Target: Activator of Hsp90 ATPase homologue 1/2-like C-terminal domain-containing protein, from unclassified Imperialibacter.

Target sequence: METRDLHHKVILKTGPNQAYEAILDPKKHSDFTDSPAENDGKVGGEHSAFDGYCFGENVELSYGKRIVQTWQADEDGWPEDHFSRVIYEFTAVPGGTLLTFKQLGVPEEVADSIDQGWIDYYWEPLKAYFED

Starting minibinder: GEREEELEEFIEELLKNPDFLEEFRKADPEDIENIIELLYMIVEVPEENAEEVVEKLEKAEENFEEDEDEELIREFLKVARKWAKKRVEKAKQ

In silico complex, binder last:
Amino acid sequence: METRDLHHKVILKTGPNQAYEAILDPKKHSDFTDSPAENDGKVGGEHSAFDGYCFGENVELSYGKRIVQTWQADEDGWPEDHFSRVIYEFTAVPGGTLLTFKQLGVPEEVADSIDQGWIDYYWEPLKAYFED
Amino acid sequence: GEREEELEEFIEELLKNPDFLEEFRKADPEDIENIIELLYMIVEVPEENAEEVVEKLEKAEENFEEDEDEELIREFLKVARKWAKKRVEKAKQ
Repeated sequence: METRDLHHKVILKTGPNQAYEAILDPKKHSDFTDSPAENDGKVGGEHSAFDGYCFGENVELSYGKRIVQTWQADEDGWPEDHFSRVIYEFTAVPGGTLLTFKQLGVPEEVADSIDQGWIDYYWEPLKAYFED
Repeated sequence: GEREEELEEFIEELLKNPDFLEEFRKADPEDIENIIELLYMIVEVPEENAEEVVEKLEKAEENFEEDEDEELIREFLKVARKWAKKRVEKAKQ
């Protein structure tokens, strides 16, 4: 199966701990996405968002610095036994946080849709969530 | 105003740096927008916090030191750190 890697960079007007918590804390995640999310908050635990549309396992959790998860979406063209890997890194900068994001191994068939989905359903809402 | 002068000085430092310019020429519009946003955020931090800006930029630079995917941000942060250090020096004199 052909795959593609995705890269995004997002500037958030908040501290890295708050940015980290928005991704990992299911209540905060649900708030900015306006959709149900769940997360065990532990390495080896499960995460899901958009009422189970996407899900996986937490692989590495370094508070305020880095989140690594396996990740797949319930999409035609995404095999049920295939997980991508997502990496969130949070770097403090003056005035806020630089979030760098990578998603490794996205099925080519859905890569454009998944890439735009990160922008529309994660980065734009997340920026709005921290604007005030 | 004072912020406009600081912004112009920062932009001049970026334009004089060949390593930054090389990465900037390769950058897509989203990366350019991020650089512009960071530039404003850094300049807008008040002078009384100027030393804190230097500290944060030094730490941020370390996080990207060997990251091949973030060469534009890395080169930007190098220039920003040097600019921020000059800002601290001016405030003392």

All structures and effects on binding described here are computed predictions, not measurements.

## Design 1

The starting binder is the first template, and it receives p.Leu57Met/p.Ile73Leu. Binder Leu57 rests against target Pro94, and Ile73 against target Leu98. Predicted affinity falls sharply. Both new side chains keep those partners, while binder Glu37 loses its salt bridge to target Lys127. The contacts do not readily explain so large an effect from such conservative mutations.

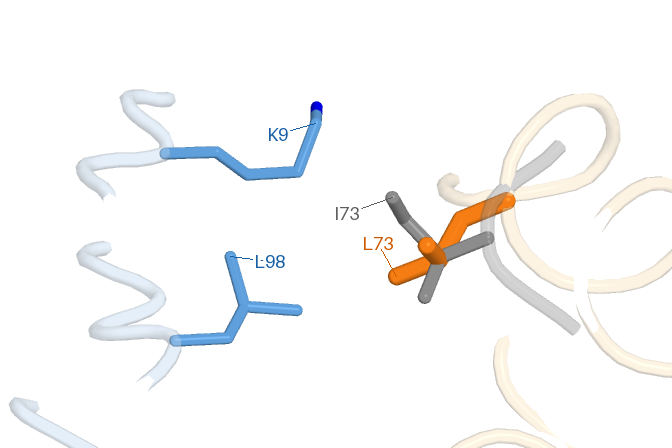
p.Ile73Leu near target Lys9 and Leu98, with the old side chain in gray, the new one in orange and target residues in blue. Only one of the repeated predictions is pictured each time, with dashes for its possible hydrogen bonds; the text goes by what most predictions agree on, which may be fewer bonds.

## Design 2

p.Met41His/p.Ala60Ile changes a methionine lying against target Ile11 and Gly95, and an alanine that only grazes target Thr91, Ala92 and Val93. The pair is predicted to destabilize the complex severely, and the binder cannot be placed reliably. Histidine may suit the nonpolar patch poorly, or isoleucine may crowd position 60.

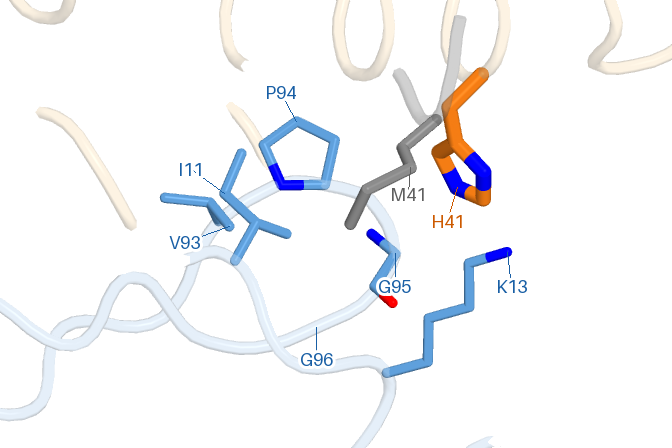
p.Met41His with target Ile11, Val93, Pro94 and Gly95.

## Design 3

p.Glu70Asp shortens a binder loop residue that leans on target Lys9 and forms a salt bridge with it. Predicted affinity rises, and this design becomes the template.

Asp70 keeps the salt bridge without the packing. Binder Met41 now reaches target Gly96, Val45 meets target Pro94, and Glu30 hydrogen-bonds to target His8, although some contacts go, including binder Asp31's salt bridge to target Lys9. The shorter acid may let the binder settle differently.

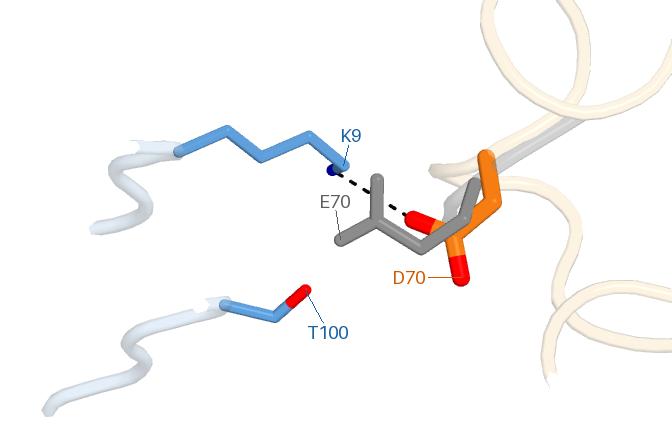
p.Glu70Asp with target Lys9 and Thr100.

## Design 4

The mutations are p.Glu37Tyr/p.Lys56His/p.Asn63Val. In the template, Glu37 touches target Ile11 and pairs with target Lys127, Lys56 lies against target Pro94, and Asn63 hydrogen-bonds to target Thr91. Together they are computed to be highly unfavorable.

Tyr37 trades the salt bridge for hydrogen bonds to target Lys13 and Glu131. His56 and Val63 keep their neighbors, but valine cannot make the hydrogen bond. The missing charge pair is one plausible cause.

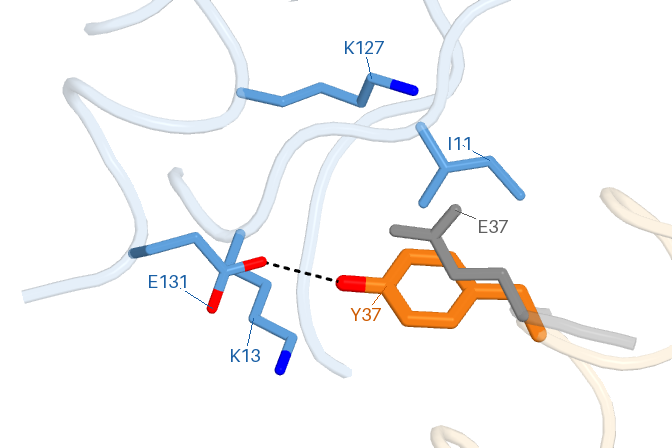
p.Glu37Tyr with target Ile11, Lys13, Lys127 and Glu131.

## Design 5

p.Glu37Pro/p.Lys56Arg/p.Phe64Gln again alters the binder's partners for target Lys127 and Pro94, along with a ring resting on target Thr91 and Leu98. A steep drop in predicted affinity follows, with no dependable binding geometry. Proline tends to disrupt a helix such as the one holding position 37, and glutamine is a poor substitute for a hydrophobic ring, so either could contribute.

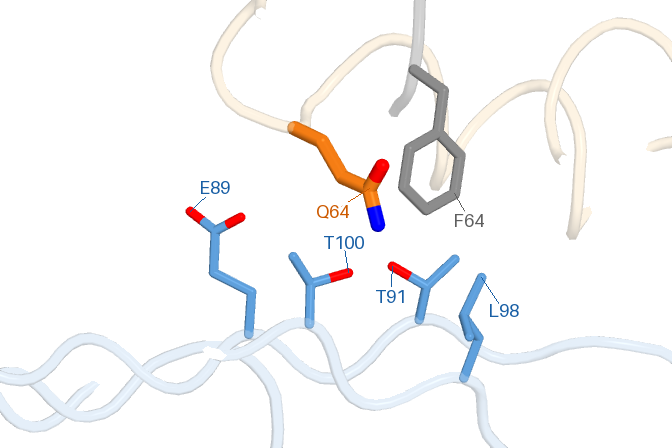
p.Phe64Gln, laid onto the earlier design's pose, with target Thr91, Leu98 and Thr100.

## Design 6

In p.Glu30Arg/p.Asn34Phe/p.Val53Ala, the outgoing Glu30 hydrogen-bonds to target His8. Asn34 touches target Lys9 and Ile11 and hydrogen-bonds to the Lys9 backbone, while Val53 contacts target Pro94. The combination is predicted to boost binding and becomes the template, retaining Asp70.

Arg30 forms a salt bridge with target Asp115 and lies along Ile119. Phe34 gives up the hydrogen bond but spans target Lys9, Ile11 and Leu98, and Ala53 still reaches target Pro94. Binder Asp31 regains its salt bridge. Covering more of the hydrophobic strand surface probably helps, though no mutation is tested alone.

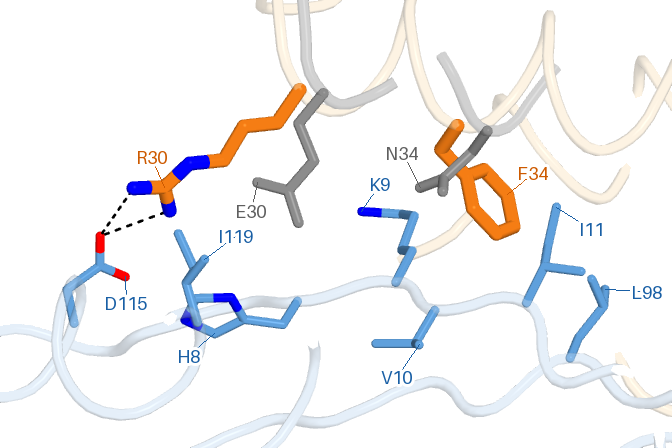
p.Asn34Phe and p.Glu30Arg with target Lys9, Ile11, Leu98, Asp115 and Ile119.

## Design 7

p.Val45Ala/p.Ala60Tyr/p.Asn63Tyr replaces a valine on target Pro94, the alanine skimming target Thr91 to Val93, and an asparagine beside target Thr91. Predicted affinity decreases greatly.

Ala45 stays on target Pro94, Tyr60 contacts target Thr91, Val93 and Leu98, and Tyr63 hydrogen-bonds to target Glu89. Binder Phe64, however, loses target Thr91, and Asp31 loses its salt bridge. The added rings may displace existing contacts more than they supplement them.

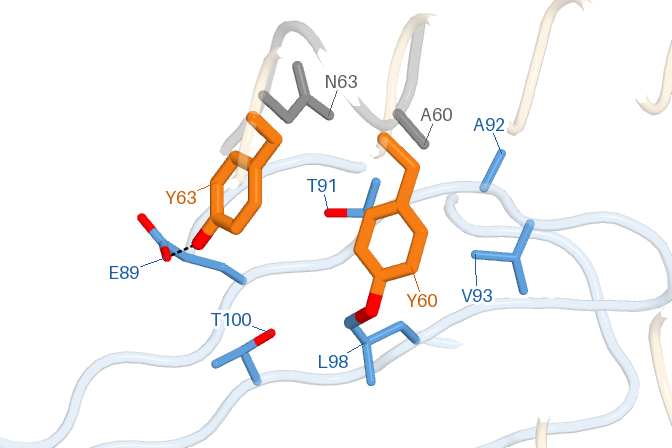
p.Ala60Tyr and p.Asn63Tyr with target Glu89, Thr91, Val93 and Leu98.

## Design 8

Binder Met41 covers target Ile11, Gly95 and Gly96, and Ile73 touches target Lys9 and Leu98. Changing them with p.Met41Trp/p.Ile73Gln is predicted to diminish binding.

Trp41 extends to target Leu12 and Lys13 and hydrogen-bonds to the Pro94 backbone, but leaves Gly96. Gln73 keeps only target Lys9. Losing nonpolar cover on target Leu98 may matter, and a rigid ring may fit the glycine loop less well than flexible methionine.

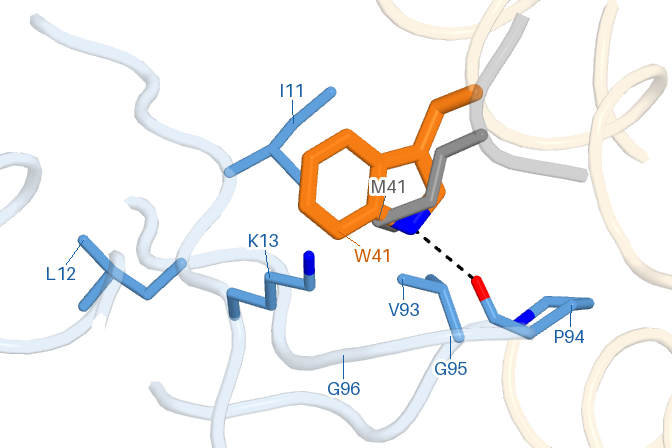
p.Met41Trp with target Ile11, Leu12, Lys13, Pro94 and Gly95.

## Design 9

p.Asp31Ile/p.Leu38Ile substitutes an acid paired with target Lys9 and a leucine in contact with target Ile11. The complex is predicted to be strongly destabilized.

Ile31 hardly reaches the lysine, while Ile38 still meets target Ile11. Binder Asp69 also slips off target His7 and Lys102. Removing the charge may hurt, though design 3 tolerates losing that salt bridge. Two β-branched side chains could also strain this binder helix.

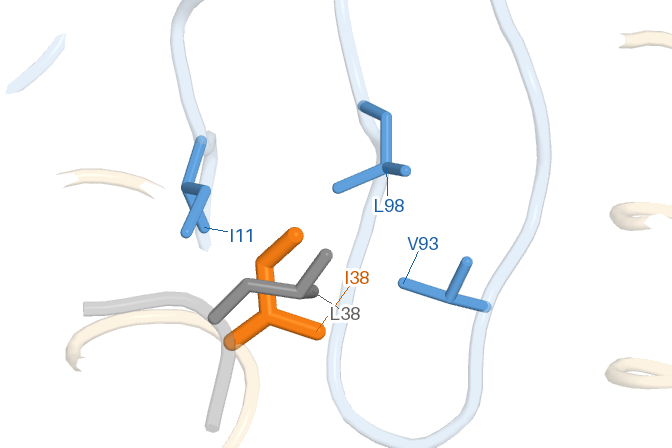
p.Leu38Ile with target Ile11, Val93 and Leu98.

## Design 10

With p.Glu37Phe/p.Phe64Ser, the binder changes its partner for target Lys127 and Ile11, and the ring covering target Thr91, Leu98 and Thr100. Predicted affinity falls a long way.

Phe37 touches target Ile11 but cannot form a salt bridge, and Ser64 makes no lasting contact. Both losses are likely costs, echoing designs 4 and 5.

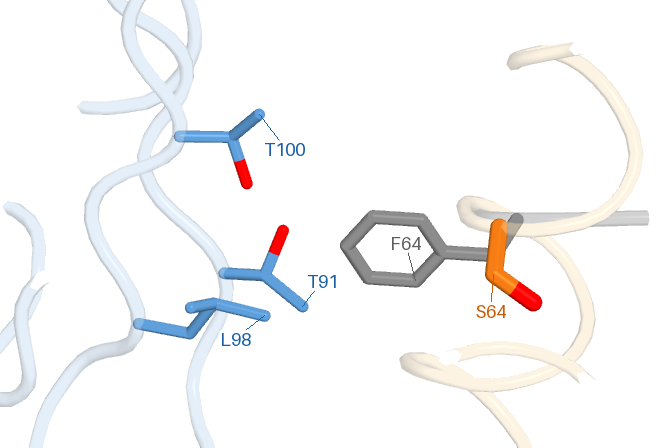
p.Phe64Ser with target Thr91, Leu98 and Thr100.

## Design 11

p.Asp28Ser/p.Leu38Phe alters a loop residue with no regular target partner and the leucine against target Ile11. This pair is computed to be favorable, and it joins the earlier retained mutations in a new template.

Ser28 also stays clear of the target. Phe38 reaches target Ile11, Val93 and Leu98, beside binder Phe34, while a few contacts elsewhere lapse. Fuller coverage of this hydrophobic patch is the likely reason, although an indirect effect of Ser28 cannot be excluded.

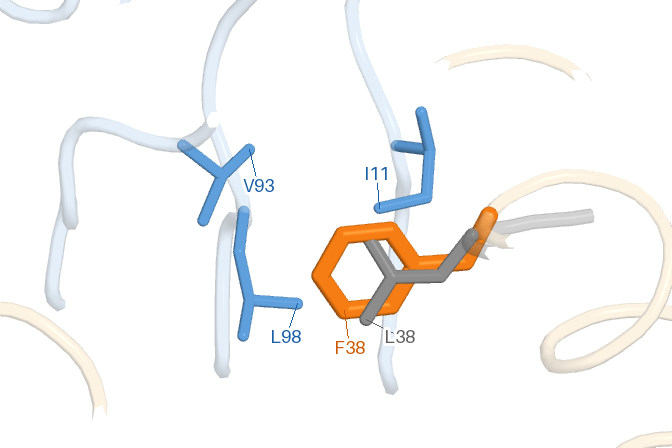
p.Leu38Phe with target Ile11, Val93 and Leu98.

## Design 12

p.Phe34Asn/p.Phe38Gln puts amides in place of the rings that together cover target Lys9, Ile11, Val93 and Leu98. This is predicted to diminish binding drastically, and the model finds no convincing placement for the binder. Earlier templates accommodate Asn34 alongside Leu38, so the trouble is probably Gln38, or having polar groups at both positions.

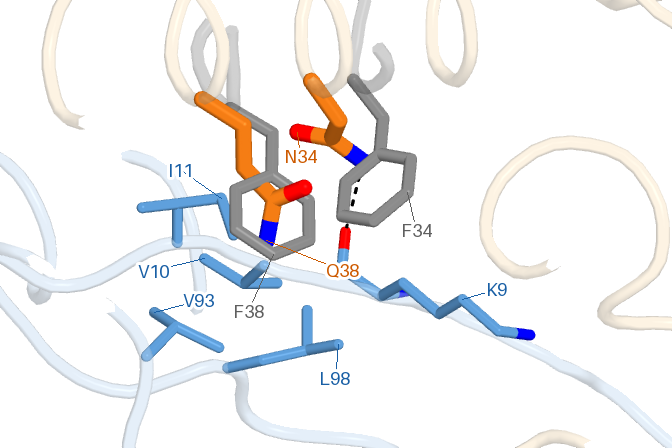
p.Phe34Asn and p.Phe38Gln with target Lys9, Ile11, Val93 and Leu98.

## Design 13

p.Asp67Gln neutralizes a binder loop acid that sits near another negative charge, target Glu89. Predicted affinity is essentially unchanged, and the template stays. Gln67 only brushes the glutamate. The repulsion it removes is probably weak, perhaps because water screens it.

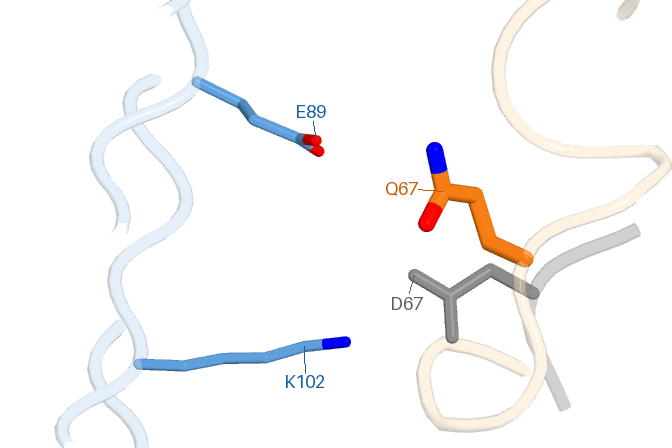
p.Asp67Gln with target Glu89 and Lys102.

## Design 14

Next comes p.Arg30Lys/p.Phe34Trp/p.Met41Phe. Arg30 contacts target Asp115 and Ile119, Phe34 spans target Lys9, Ile11 and Leu98, and Met41 covers target Ile11, Gly95 and Gly96. The set is computed to be very unfavorable.

Lys30 keeps the salt bridge and gains target His7 and His8, but leaves Ile119. Trp34 retains only target Lys9, and Phe41 exchanges target Gly96 for Lys13. Tryptophan seems too bulky to sit where phenylalanine does, though the other mutations may share the cost.

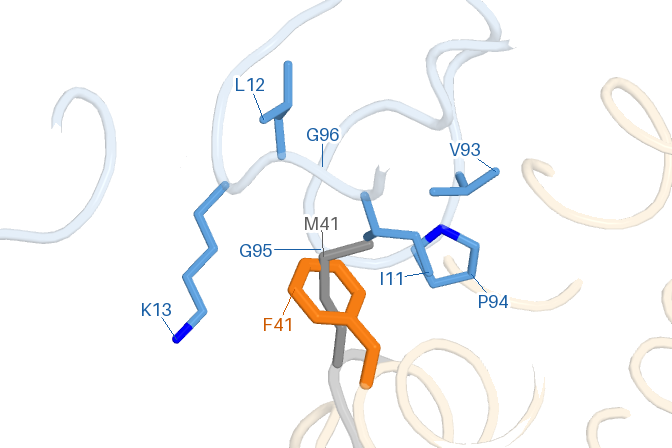
p.Met41Phe with target Ile11, Lys13, Gly95 and Gly96.

## Design 15

p.Arg30Glu/p.Asn63Val/p.Glu66Asp affects the salt bridge to target Asp115, a hydrogen bond to target Thr91, and a loop residue without a consistent target contact. There is little change in predicted affinity, so the template is kept.

Glu30 sits near the like-charged target Asp115, yet hydrogen-bonds to target His8 and touches Ile119. Val63 just grazes target Thr91, and Asp66 remains uninvolved. A new salt bridge from binder Glu33 to target Lys127 may compensate. Arg30 and Asn63 both appear dispensable, which points toward Phe34 as a source of the gain in design 6.

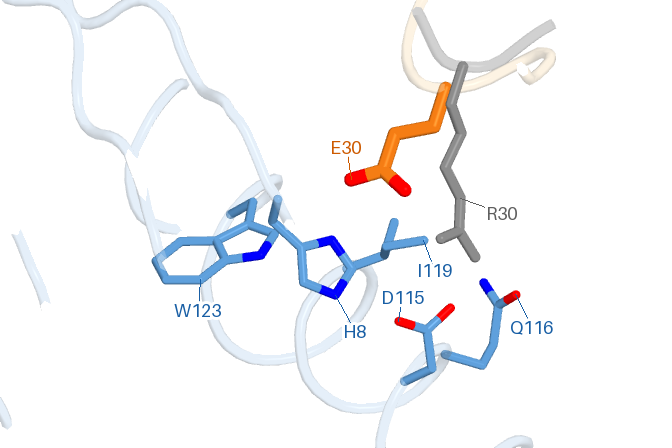
p.Arg30Glu with target His8, Asp115 and Ile119.

## Design 16

p.Phe34Leu/p.Ala60Gln/p.Glu61Phe replaces the ring on target Lys9, Ile11 and Leu98, the alanine close to target Thr91, and a glutamate with no stable target partner. Predicted affinity decreases substantially.

The binder shifts on the target. Leu34 no longer reaches target Leu98, Gln60 hydrogen-bonds to target Thr91, and Phe61 meets target Lys9 and Leu98. Binder Phe38 loses target Val93, and Met41 loses target Gly95. Added bulk at 60 and 61 may push the binder out of its earlier fit.

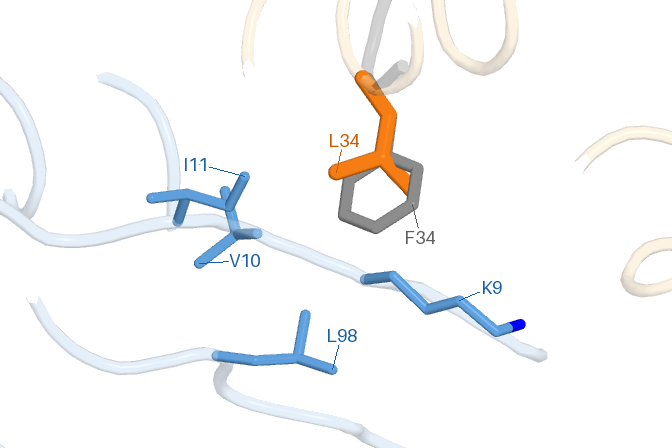
p.Phe34Leu with target Lys9, Ile11 and Leu98.

## Design 17

p.Asn63Gly/p.Ile73Tyr changes the hydrogen-bond partner of target Thr91 and the isoleucine against target Lys9 and Leu98. The mutations are predicted to destabilize the complex.

Gly63 loses touch with the target. Tyr73 keeps both neighbors, but binder Phe64 comes away from target Thr91 and Thr100, and Asp70 replaces Asp31 in pairing with target Lys9. Glycine may loosen the helix carrying Phe64, or tyrosine may crowd that ring.

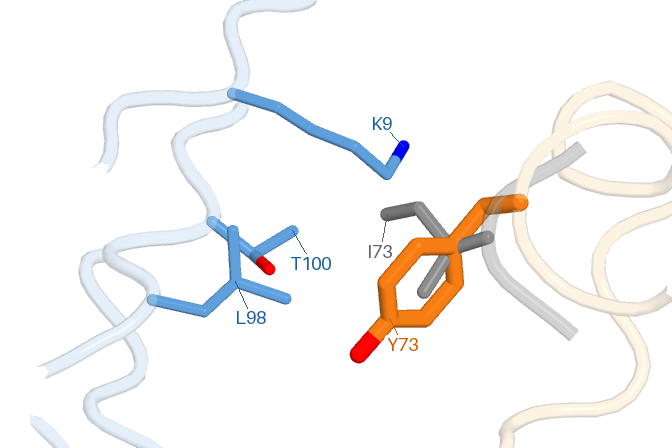
p.Ile73Tyr with target Lys9, Leu98 and Thr100.

## What the target wants

Design 11 is the best overall, carrying p.Asp28Ser/p.Glu30Arg/p.Asn34Phe/p.Leu38Phe/p.Val53Ala/p.Glu70Asp. Its predicted affinity is far above that of the starting binder, and its interface is modelled with confidence.

Final sequence: GEREEELEEFIEELLKNPDFLEEFRKASPRDIEFIIEFLYMIVEVPEENAEEAVEKLEKAEENFEEDEDDELIREFLKVARKWAKKRVEKAKQ

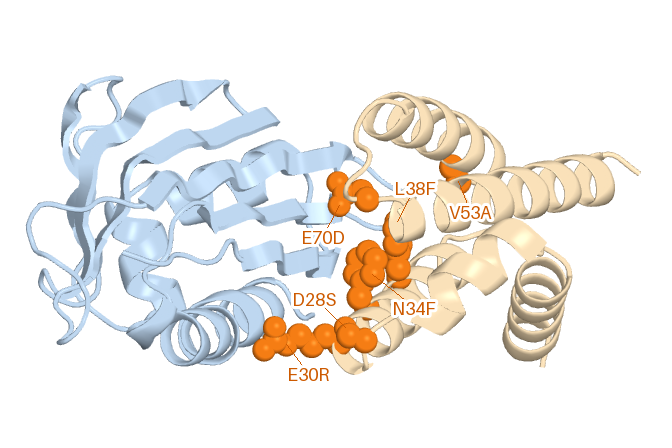
The final complex, with the target in pale blue, the binder in pale orange and side chains that differ from the start as orange spheres.

The predictions favor close hydrophobic coverage of target Ile11, Val93 and Leu98. Phenylalanines at binder positions 34 and 38 supply it, supported by Phe64 over target Thr91, Leu98 and Thr100, and by Ile73. Flexible Met41 suits target Gly95 and Gly96, while binder Ile42, Val45, Ala53, Lys56 and Leu57 surround target Pro94.

Around this core, the predictions favor acids facing the target's lysines: Glu37 for Lys127, Asp31 and the short Asp70 near Lys9, and Asp69 for Lys102, though the last is never mutated. Binder positions 30, 63, 66 and 67 appear more tolerant.

The changes to avoid, inferred mostly from combined mutations, are polar residues at 38, 64 or 73, tryptophan at 34, rings at 41, anything larger than alanine at 60, and loss of the acid at 37. Even similar side chains need care, since designs with Ile38, Leu34 or Leu73 all have much lower predicted affinity than their templates.